The target is glutathione peroxidase from an unclassified Phylobacterium-unrelated genus, Phenylobacterium.

Target sequence: MSEETPPALPDRLSVDPNSPYYDADVLQRNVGVRFKGQDKTNVEEYCVSEGWVRLAVGNSKDRHGNALTMKLQGPVEPYYREG

Starting nanobody, numbered sequentially along the chain: EVQLVESGGGLVQAGDSLRLSCTASGRLSDDFSIAWFRQAPGKEREFVSVIRWSDRLTDYADSVRGRFSISADSAKNTVYLQMNSLKPEDTAVYYCAVIDRRVIGLSYDEELYSHWGQGTQVTVSS

Here is the predicted structure of the unmutated complex.
């Protein structure tokens, strides 16, 4: 009833709770990310103003047990998915 | 290491309901998402439904939206897929899978899922 408008999508958003760009209110919603005009469903972090996404790389981990990621430059458009 | 066991598949008639279960053994993190995928004969495996463990956010493939419902019982380490109003086109091997990492939104990409069950056959006769 009082949630007719979701919060504005931030310029930068991270799933990492230790990141200053973590935002639980936004993340609890079904956020989508378009990168270079294509939906990406493996995004762990994005920044619109700097034009990049950080992608999960498969299900592999490095030798320290950390999940592998890759940062790609390009146009970023976050949006809220209809559920 | 996480192991997944599906159950509940079978042969039913169109219009019937079935409930699939996926029970995880081993260590689950708060960042898990659990999904159902299915593969019909001669077709590519496709996304069916996903639930994010931390906050129970869910989503569904358009072909099953309104008919299927995913839920979780954390005490039993189990995810359920309630399949109502089944159609012959729902015939497939249904797989549960888990991803032990968090992404923005939900993960629909089977490549990110690290552990998979053996699958359970669902057959819907007309």
């Amino acid at each position: 009833m009082s949630e007719e408008t979701p919060p504005a999508l931030p310029d930068r958003l991270s799933v990492d709770p230790n990141s200053p760009y973590y935002d639980a209110d936004v993340l609890q919603r079904n956020v989508g990310v378009r990168f270079k005009g294509q939906d990406k469903t493996n995004v762990e972090e994005y920044c619109v103003s700097e034009g990049w996404v950080r992608l999960a790389v498969g299900n592999s981990k490095d030798r320290h047990g950390n999940a592998l990621t890759m940062k790609l430059q390009g146009p970023v458009e976050p949006y809220y998915r209809e559920g | 290491e996480v192991q997944l066991v599906e159950s509940g598949g079978g042969l039913v008639q169109a219009g019937d309901s079935l409930r699939l279960s996926c029970t995880a053994s081993g260590r689950l993190s708060d960042d898990f998402s659990i999904a159902w995928f299915r593969q019909a004969p001669g077709k590519e495996r496709e996304f069916v439904s996903v639930i994010r463990w931390s906050d129970r956010l869910t989503d569904y493939a358009d072909s099953v939206r309104g008919r299927f419902s995913i839920s979780a019982d954390s005490a039993k380490n189990t995810v359920y897929l309630q399949m109502n109003s089944l159609k012959p086109e729902d015939t497939a091997v249904y797989y549960c899978a888990v991803i032990d990492r968090r992404v923005i939104g939900l993960s629909y990409d089977e490549e990110l899922y690290s552990h998979w069950g053996q699958g359970t056959q669902v057959t819907v006769s007309s």

All structures and binding effects described here are computed predictions, not measurements.

## Design 1

In the starting binder, Phe32 has no steady target contact, Asp55 grazes the target's Gln28, and Ile104 in CDR3 sits against the target's Leu13, Val31 and Val43 through Tyr46. What's the verdict on F32H, D55N and I104L?

Result: Favorable. Binding is predicted to improve, and this design becomes the parent.

Asn55 hydrogen-bonds to the Gln28 backbone, plausibly through an amide donor that aspartate lacks. Leu104 keeps a backbone hydrogen bond with Val43 and trades the target's Glu44 and Glu45 for Val15, a more hydrophobic neighbor. His32 makes no steady contact. The gain cannot be assigned to one replacement.

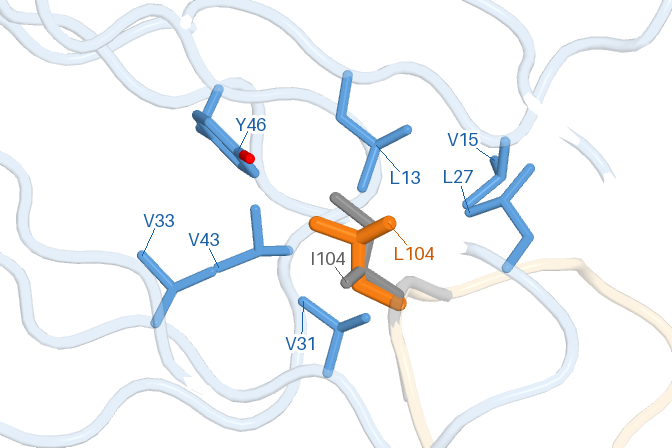
I104L, with the old side chain in gray, the new one in orange, and target residues including Leu13, Val15, Val31 and Tyr46 in blue. Dashes in these pictures mark polar contacts in a single prediction; a bond that most other predictions lack is treated as absent in the text.

## Design 2

The binder's Asp31, in CDR1, has no lasting contact with the target. What's the binding verdict on D31T?

Result: Indifferent, with no real change predicted. The parent stays.

Thr31 also stays clear of the target, which probably explains why removing the charge matters so little.

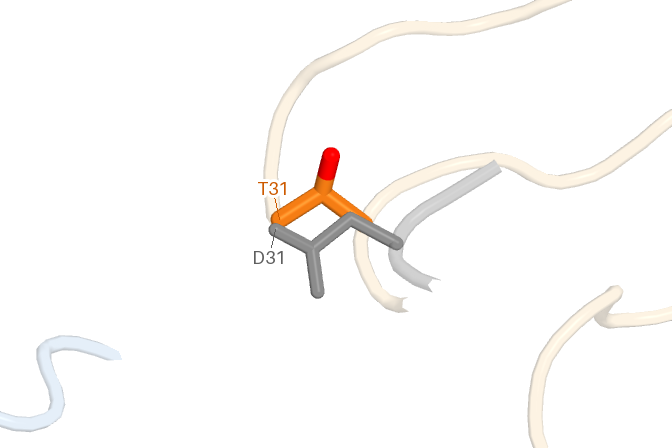
D31T, with no target residue close enough to be drawn.

## Design 3

In the parent's CDR3, Asp100 has no steady target contact, Val103 rests on the target's Asn42, and Leu104 occupies the hydrophobic patch around Val31. Do D100E, V103I and L104I improve complementarity with the target?

Result: No, predicted binding is about the same, and the parent is retained.

Glu100 finds no partner, Ile103 only brushes the target, and Ile104 covers the patch while also reaching Glu44 and Glu45. The binder's Leu106 and Tyr108 lose their hydrogen bonds to the target's Asn30, but Leu106 gains one to Arg81 and Ser107 bonds to Thr41. These shifts may cancel out.

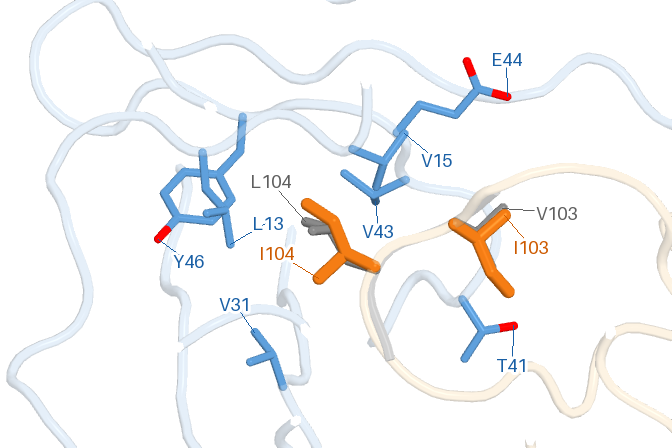
L104I and V103I, with target residues including Val15, Val31, Thr41 and Val43.

## Design 4

The binder's Leu112, in CDR3, lies against the target's loop residues Asn42 and Gly58. What's the verdict on L112R?

Result: Unfavorable, with weaker binding predicted. The parent is unchanged.

Arg112 keeps Asn42 but loses Gly58. The binder's Tyr113 also loses its backbone hydrogen bond to the target's Asn59, and Tyr108 leaves Arg81. A long, charged side chain seems to fit here less well than leucine.

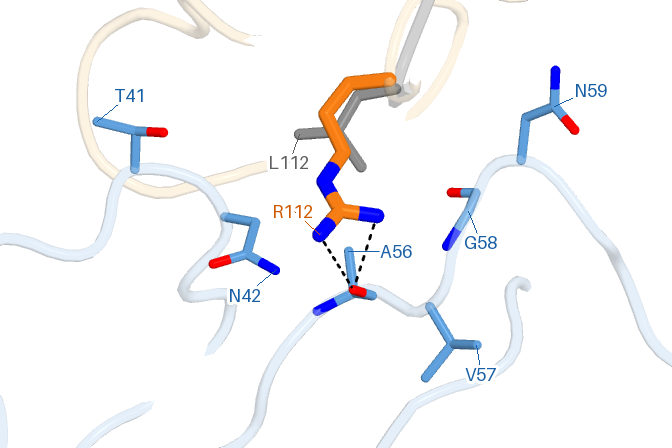
L112R, with target residues including Asn42, Gly58 and Asn59.

## Design 5

The binder's Arg101 forms a salt bridge with the target's Glu44, lies against Ala56 and hydrogen-bonds to the backbones of Gly58 and Leu68. Further along CDR3, Leu106 contacts the target's Asn30 and Asp109 bonds to Thr41. What's the binding verdict on R101L, L106I and D109S?

Result: Unfavorable: far weaker predicted binding. The parent stands.

Ile106 and Ser109 preserve their predecessors' contacts, although Tyr108 slips off Thr41. Leu101 touches the target's Asn59, Lys61 and Ala67, but its hydrocarbon side chain can form neither a salt bridge nor hydrogen bonds. That loss is the likeliest cause.

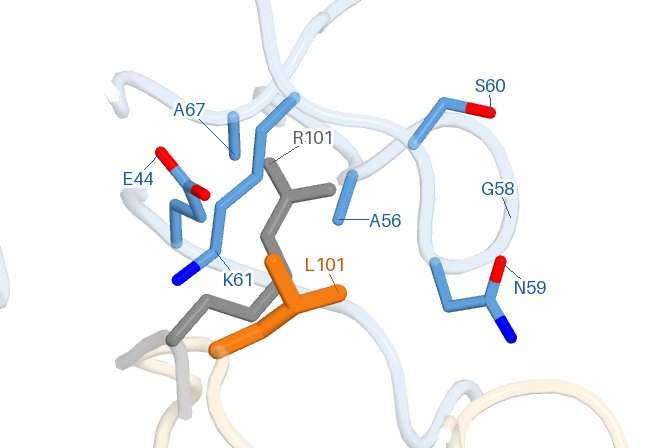
R101L, with target residues including Glu44, Asn59, Lys61 and Ala67.

## Design 6

The binder's Leu57, in CDR2, rests on the target's Arg29 and Asn30. Arg101 pairs with Glu44, and Arg102 lies along the target's Val15 and Pro17. Do L57F, R101V and R102I improve the fit at the interface?

Result: No, binding is predicted to worsen greatly. None is carried forward.

Phe57 keeps both neighbors, while Ile102 retains only Val15. Val101 touches Asn59 and Ala67 without any of the arginine's polar bonds. Suspicion again falls on position 101, though the shorter side chain at 102 may contribute.

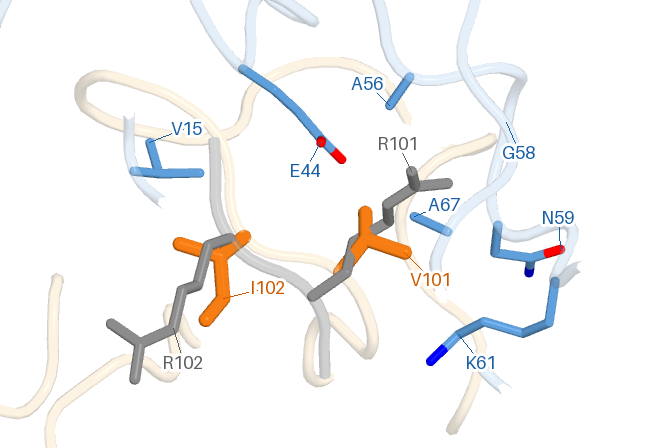
R101V and R102I, with target residues including Val15, Glu44, Asn59 and Ala67.

## Design 7

In CDR3, Ile99 makes no steady target contact, Val103 touches the target's Asn42, and Tyr113 hydrogen-bonds through its backbone to the target's Asn59. What's the verdict on I99K, V103I and Y113A?

Result: Favorable: predicted binding improves. This is the new parent.

Lys99 has no steady partner, Ile103 stays on Asn42, and Ala113 only skims Asn59. The binder's Asp109 now nestles against the target's Thr41. These small changes do not clearly explain the gain, though the tyrosine ring appears dispensable.

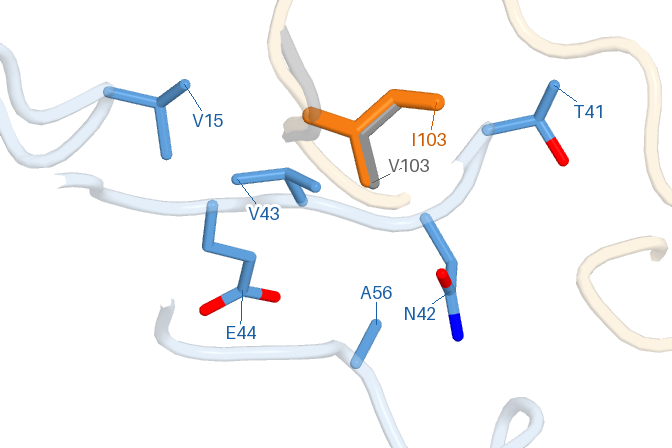
V103I, with target residues including Thr41, Asn42 and Val43.

## Design 8

The parent's Ile103 contacts the target's Asn42, Leu104 fills the hydrophobic patch, and Leu106 rests on Asn30 and bonds to it through the backbone. What's the binding verdict on I103W, L104S and L106F?

Result: Unfavorable: binding is expected to be much weaker. The parent remains.

The variant cannot be placed reliably on the target, so its contacts are unknown. Small, polar serine would probably leave the patch uncovered, and the two aromatic rings could crowd their surroundings.

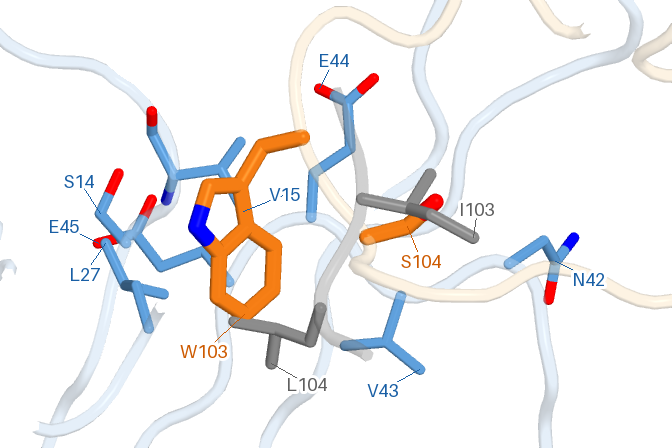
I103W and L104S laid onto the parent's pose, with target residues including Val15, Asn42 and Val43.

## Design 9

The parent's Leu112 still spans the target's Asn42 and Gly58. Does L112E improve complementarity at the interface?

Result: No, modeled binding worsens, so leucine stays.

Glu112 touches only Asn42. The binder's Lys99 gains a hydrogen bond to that residue, but Arg52 loses one to the target's Gln28 and Asp109 loses one to Thr41. Since either charge at 112 gives up Gly58 and fares worse, the position probably favors a nonpolar side chain.

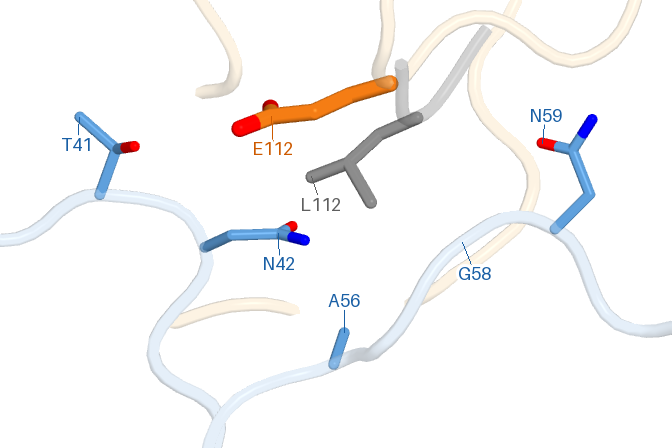
L112E, with target residues including Thr41, Asn42 and Gly58.

## Design 10

The binder's Arg101 holds the target's Glu44 and nearby backbone, Ile103 lies on Asn42, and Ser114 grazes Asn59. What's the verdict on R101V, I103L and S114T?

Result: Unfavorable, with a large predicted loss of binding. The parent is kept.

Leu103 maintains its contact and Thr114 settles against Asn59, but Val101 merely brushes Glu44, Ala56 and Ala67. A new backbone hydrogen bond from the binder's Asp100 to the target's Lys61 apparently cannot compensate. Loss of Arg101 is the common thread with designs 5 and 6.

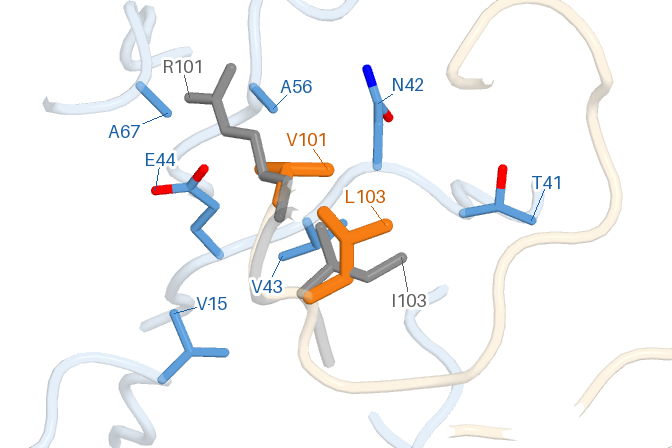
R101V and I103L, with target residues including Asn42, Glu44, Ala56 and Ala67.

## Design 11

The parent's Leu104 covers the hydrophobic patch, Leu106 sits on the target's Asn30, and Ser114 lightly touches Asn59. What's the binding verdict on L104T, L106D and S114M?

Result: Unfavorable: much weaker binding is predicted. The parent carries on.

No dependable binding arrangement emerges. As in design 8, position 104 becomes smaller and polar, which may strip away important hydrophobic contact. A charge at 106 could add to the cost.

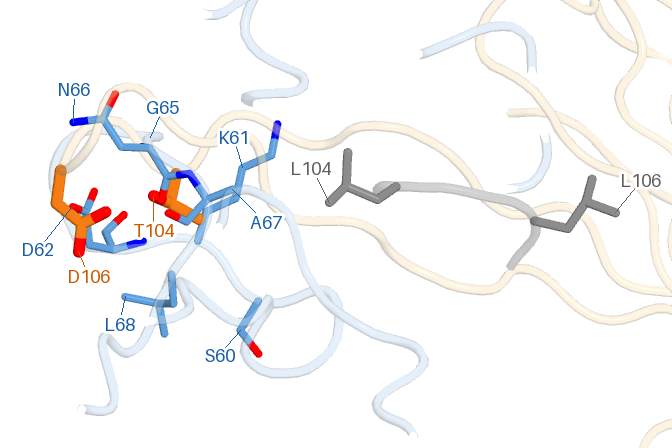
L104T and L106D laid onto the parent's pose, with target residues including Lys61, Asp62, Ala67 and Leu68.

## Design 12

The binder's Leu104 is surrounded by the target's Leu13, Val15, Val31, Val43 and Tyr46. Does L104F improve complementarity there?

Result: No, binding is predicted to weaken. The parent keeps leucine.

Phe104 preserves those contacts and the backbone bond with Val43, and also reaches Ser14, Leu27, Val33, Glu44 and Glu45. Touching more of the target need not mean fitting better: the rigid ring may be too bulky for this site.

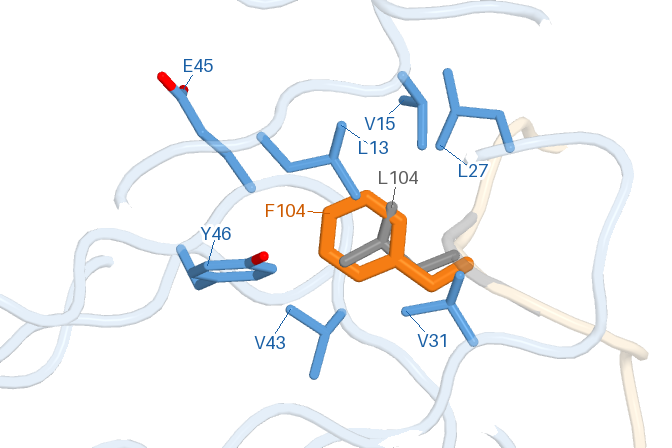
L104F, with target residues including Leu13, Leu27, Val31 and Tyr46.

## Design 13

The binder's Gly105 skims the target's Arg29, Asn30 and Val31. Tyr108 hydrogen-bonds to Asn30 and leans on Thr41 and Arg81, while Leu112 contacts Asn42 and Gly58. What's the verdict on G105L, Y108D and L112T?

Result: Unfavorable, with far weaker computed binding. The parent is unchanged.

Leu105 gains a backbone hydrogen bond with Val31 and touches Gly32, Thr41 and Arg81. However, Asp108 has no steady contact, Thr112 makes only glancing ones, and the binder's Arg52 and Asn55 both release the target's Gln28. Added bulk at 105 may displace the binder while the smaller residues leave gaps.

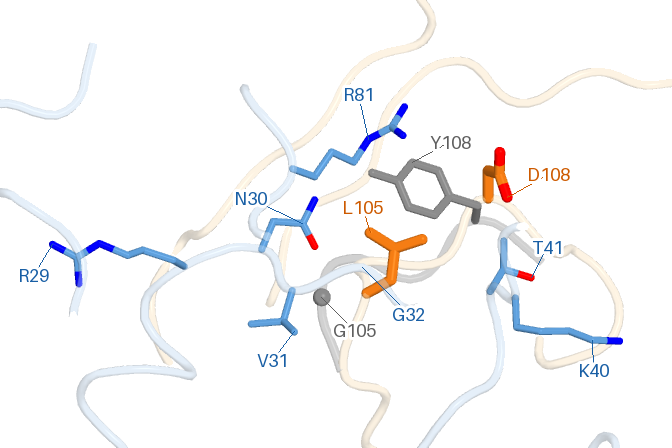
G105L and Y108D, with target residues including Asn30, Val31, Thr41 and Arg81.

## Design 14

The parent's Asp100, just before Arg101 in CDR3, has no steady target contact. What's the binding verdict on D100E?

Result: Favorable: stronger predicted binding. This design becomes the parent.

Glu100 has no steady contact either, and the binder's Asp109 no longer presses against the target's Thr41, so contacts do not explain the gain. An effect on loop shape is possible. The same replacement brought no net gain in design 3, with different neighbors.

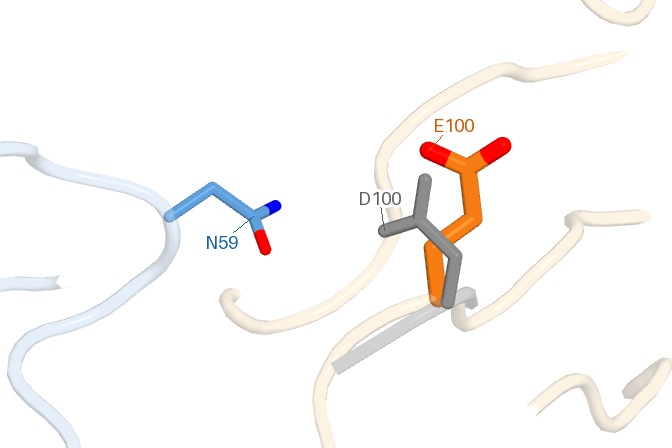
D100E, with the target's Asn59.

## Design 15

The binder's Leu57 and Leu106 both rest on the target's Asn30, with Leu57 also touching Arg29, and Leu104 sits in the hydrophobic patch. Do L57E, L104I and L106K improve the fit with the target?

Result: No, predicted binding falls sharply. The parent stays.

Ile104 keeps most of the patch, but Glu57 and Lys106 only graze the target. The binder's Arg52 and Asn55 lose their hydrogen bonds to the backbone at Leu27 and Gln28. Isoleucine at 104 was tolerated earlier, so the two new charges are the likelier cause.

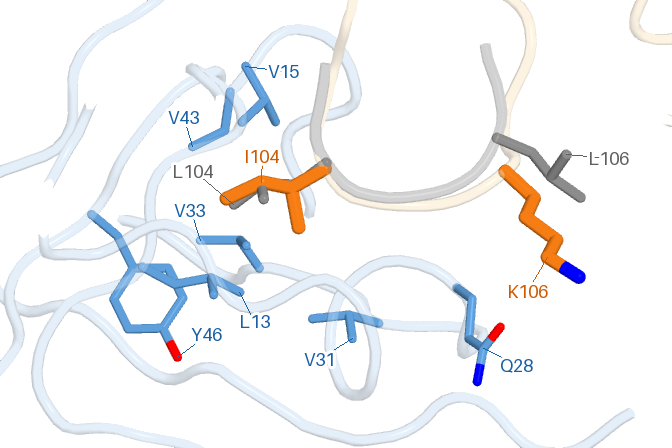
L104I and L106K, with target residues including Leu13, Gln28, Val31 and Val43.

## Design 16

The parent's Arg101 pairs with the target's Glu44, Leu104 fills the patch, and Ala113 bonds through its backbone to Asn59. What's the verdict on R101P, L104V and A113L?

Result: Unfavorable, with much weaker binding expected. The parent is retained.

The variant has no reliable placement on the target. Proline removes the arginine's bonding groups and constrains the loop, while valine may underfill the patch. Their effects cannot be separated from that of Leu113.

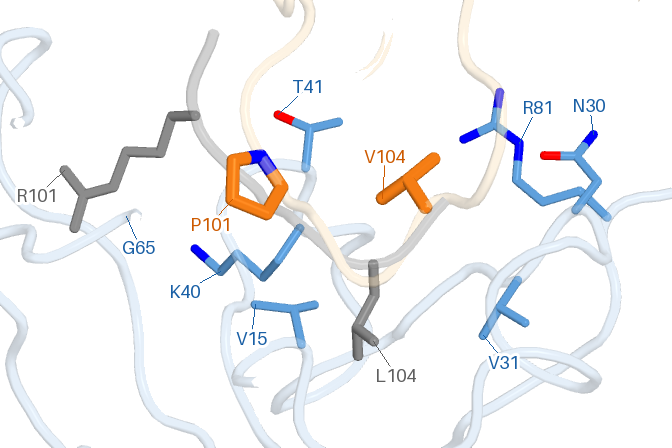
L104V and R101P, with target residues including Val15, Asn30, Val31 and Thr41.

## What the predictions favor

Design 14 is the best overall, with far stronger predicted binding than the start and a confidently modeled interface. It carries F32H, D55N, I99K, D100E, V103I, I104L and Y113A.

Final sequence: EVQLVESGGGLVQAGDSLRLSCTASGRLSDDHSIAWFRQAPGKEREFVSVIRWSNRLTDYADSVRGRFSISADSAKNTVYLQMNSLKPEDTAVYYCAVKERRILGLSYDEELASHWGQGTQVTVSS

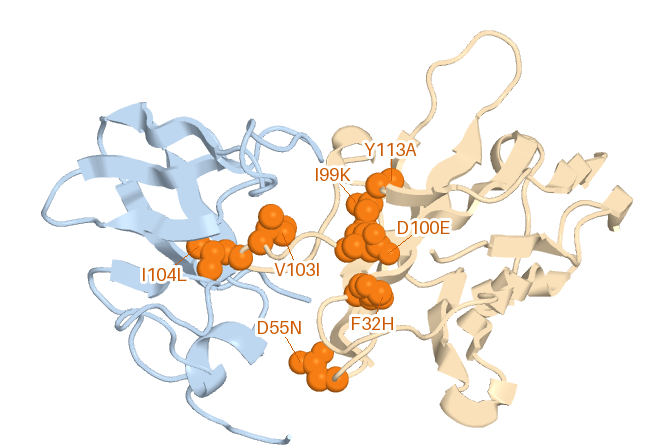
The final complex, with the target in pale blue, the binder in pale orange, and side chains that differ from the start as orange spheres.

The predictions favor two anchors in CDR3: arginine at 101, pairing with the target's Glu44 and bonding to nearby backbone, and leucine or isoleucine at 104, covering the hydrophobic patch. Every design lacking Arg101 fares far worse, although each also carries other replacements.

Around these anchors, the favored binder has leucines at 57 and 106 against the target's Asn30, Leu112 across Asn42 and Gly58, and Tyr108 reaching Asn30, Thr41 and Arg81. In CDR2, Arg52 and Asn55 supply hydrogen bonds to the target's backbone around Gln28.

The clearest things to avoid are phenylalanine at 104 and a charge at 112, each tested alone. Combined replacements also argue against a small or polar residue at 104, charges at 57 and 106, and adding bulk at 105 while removing the ring at 108.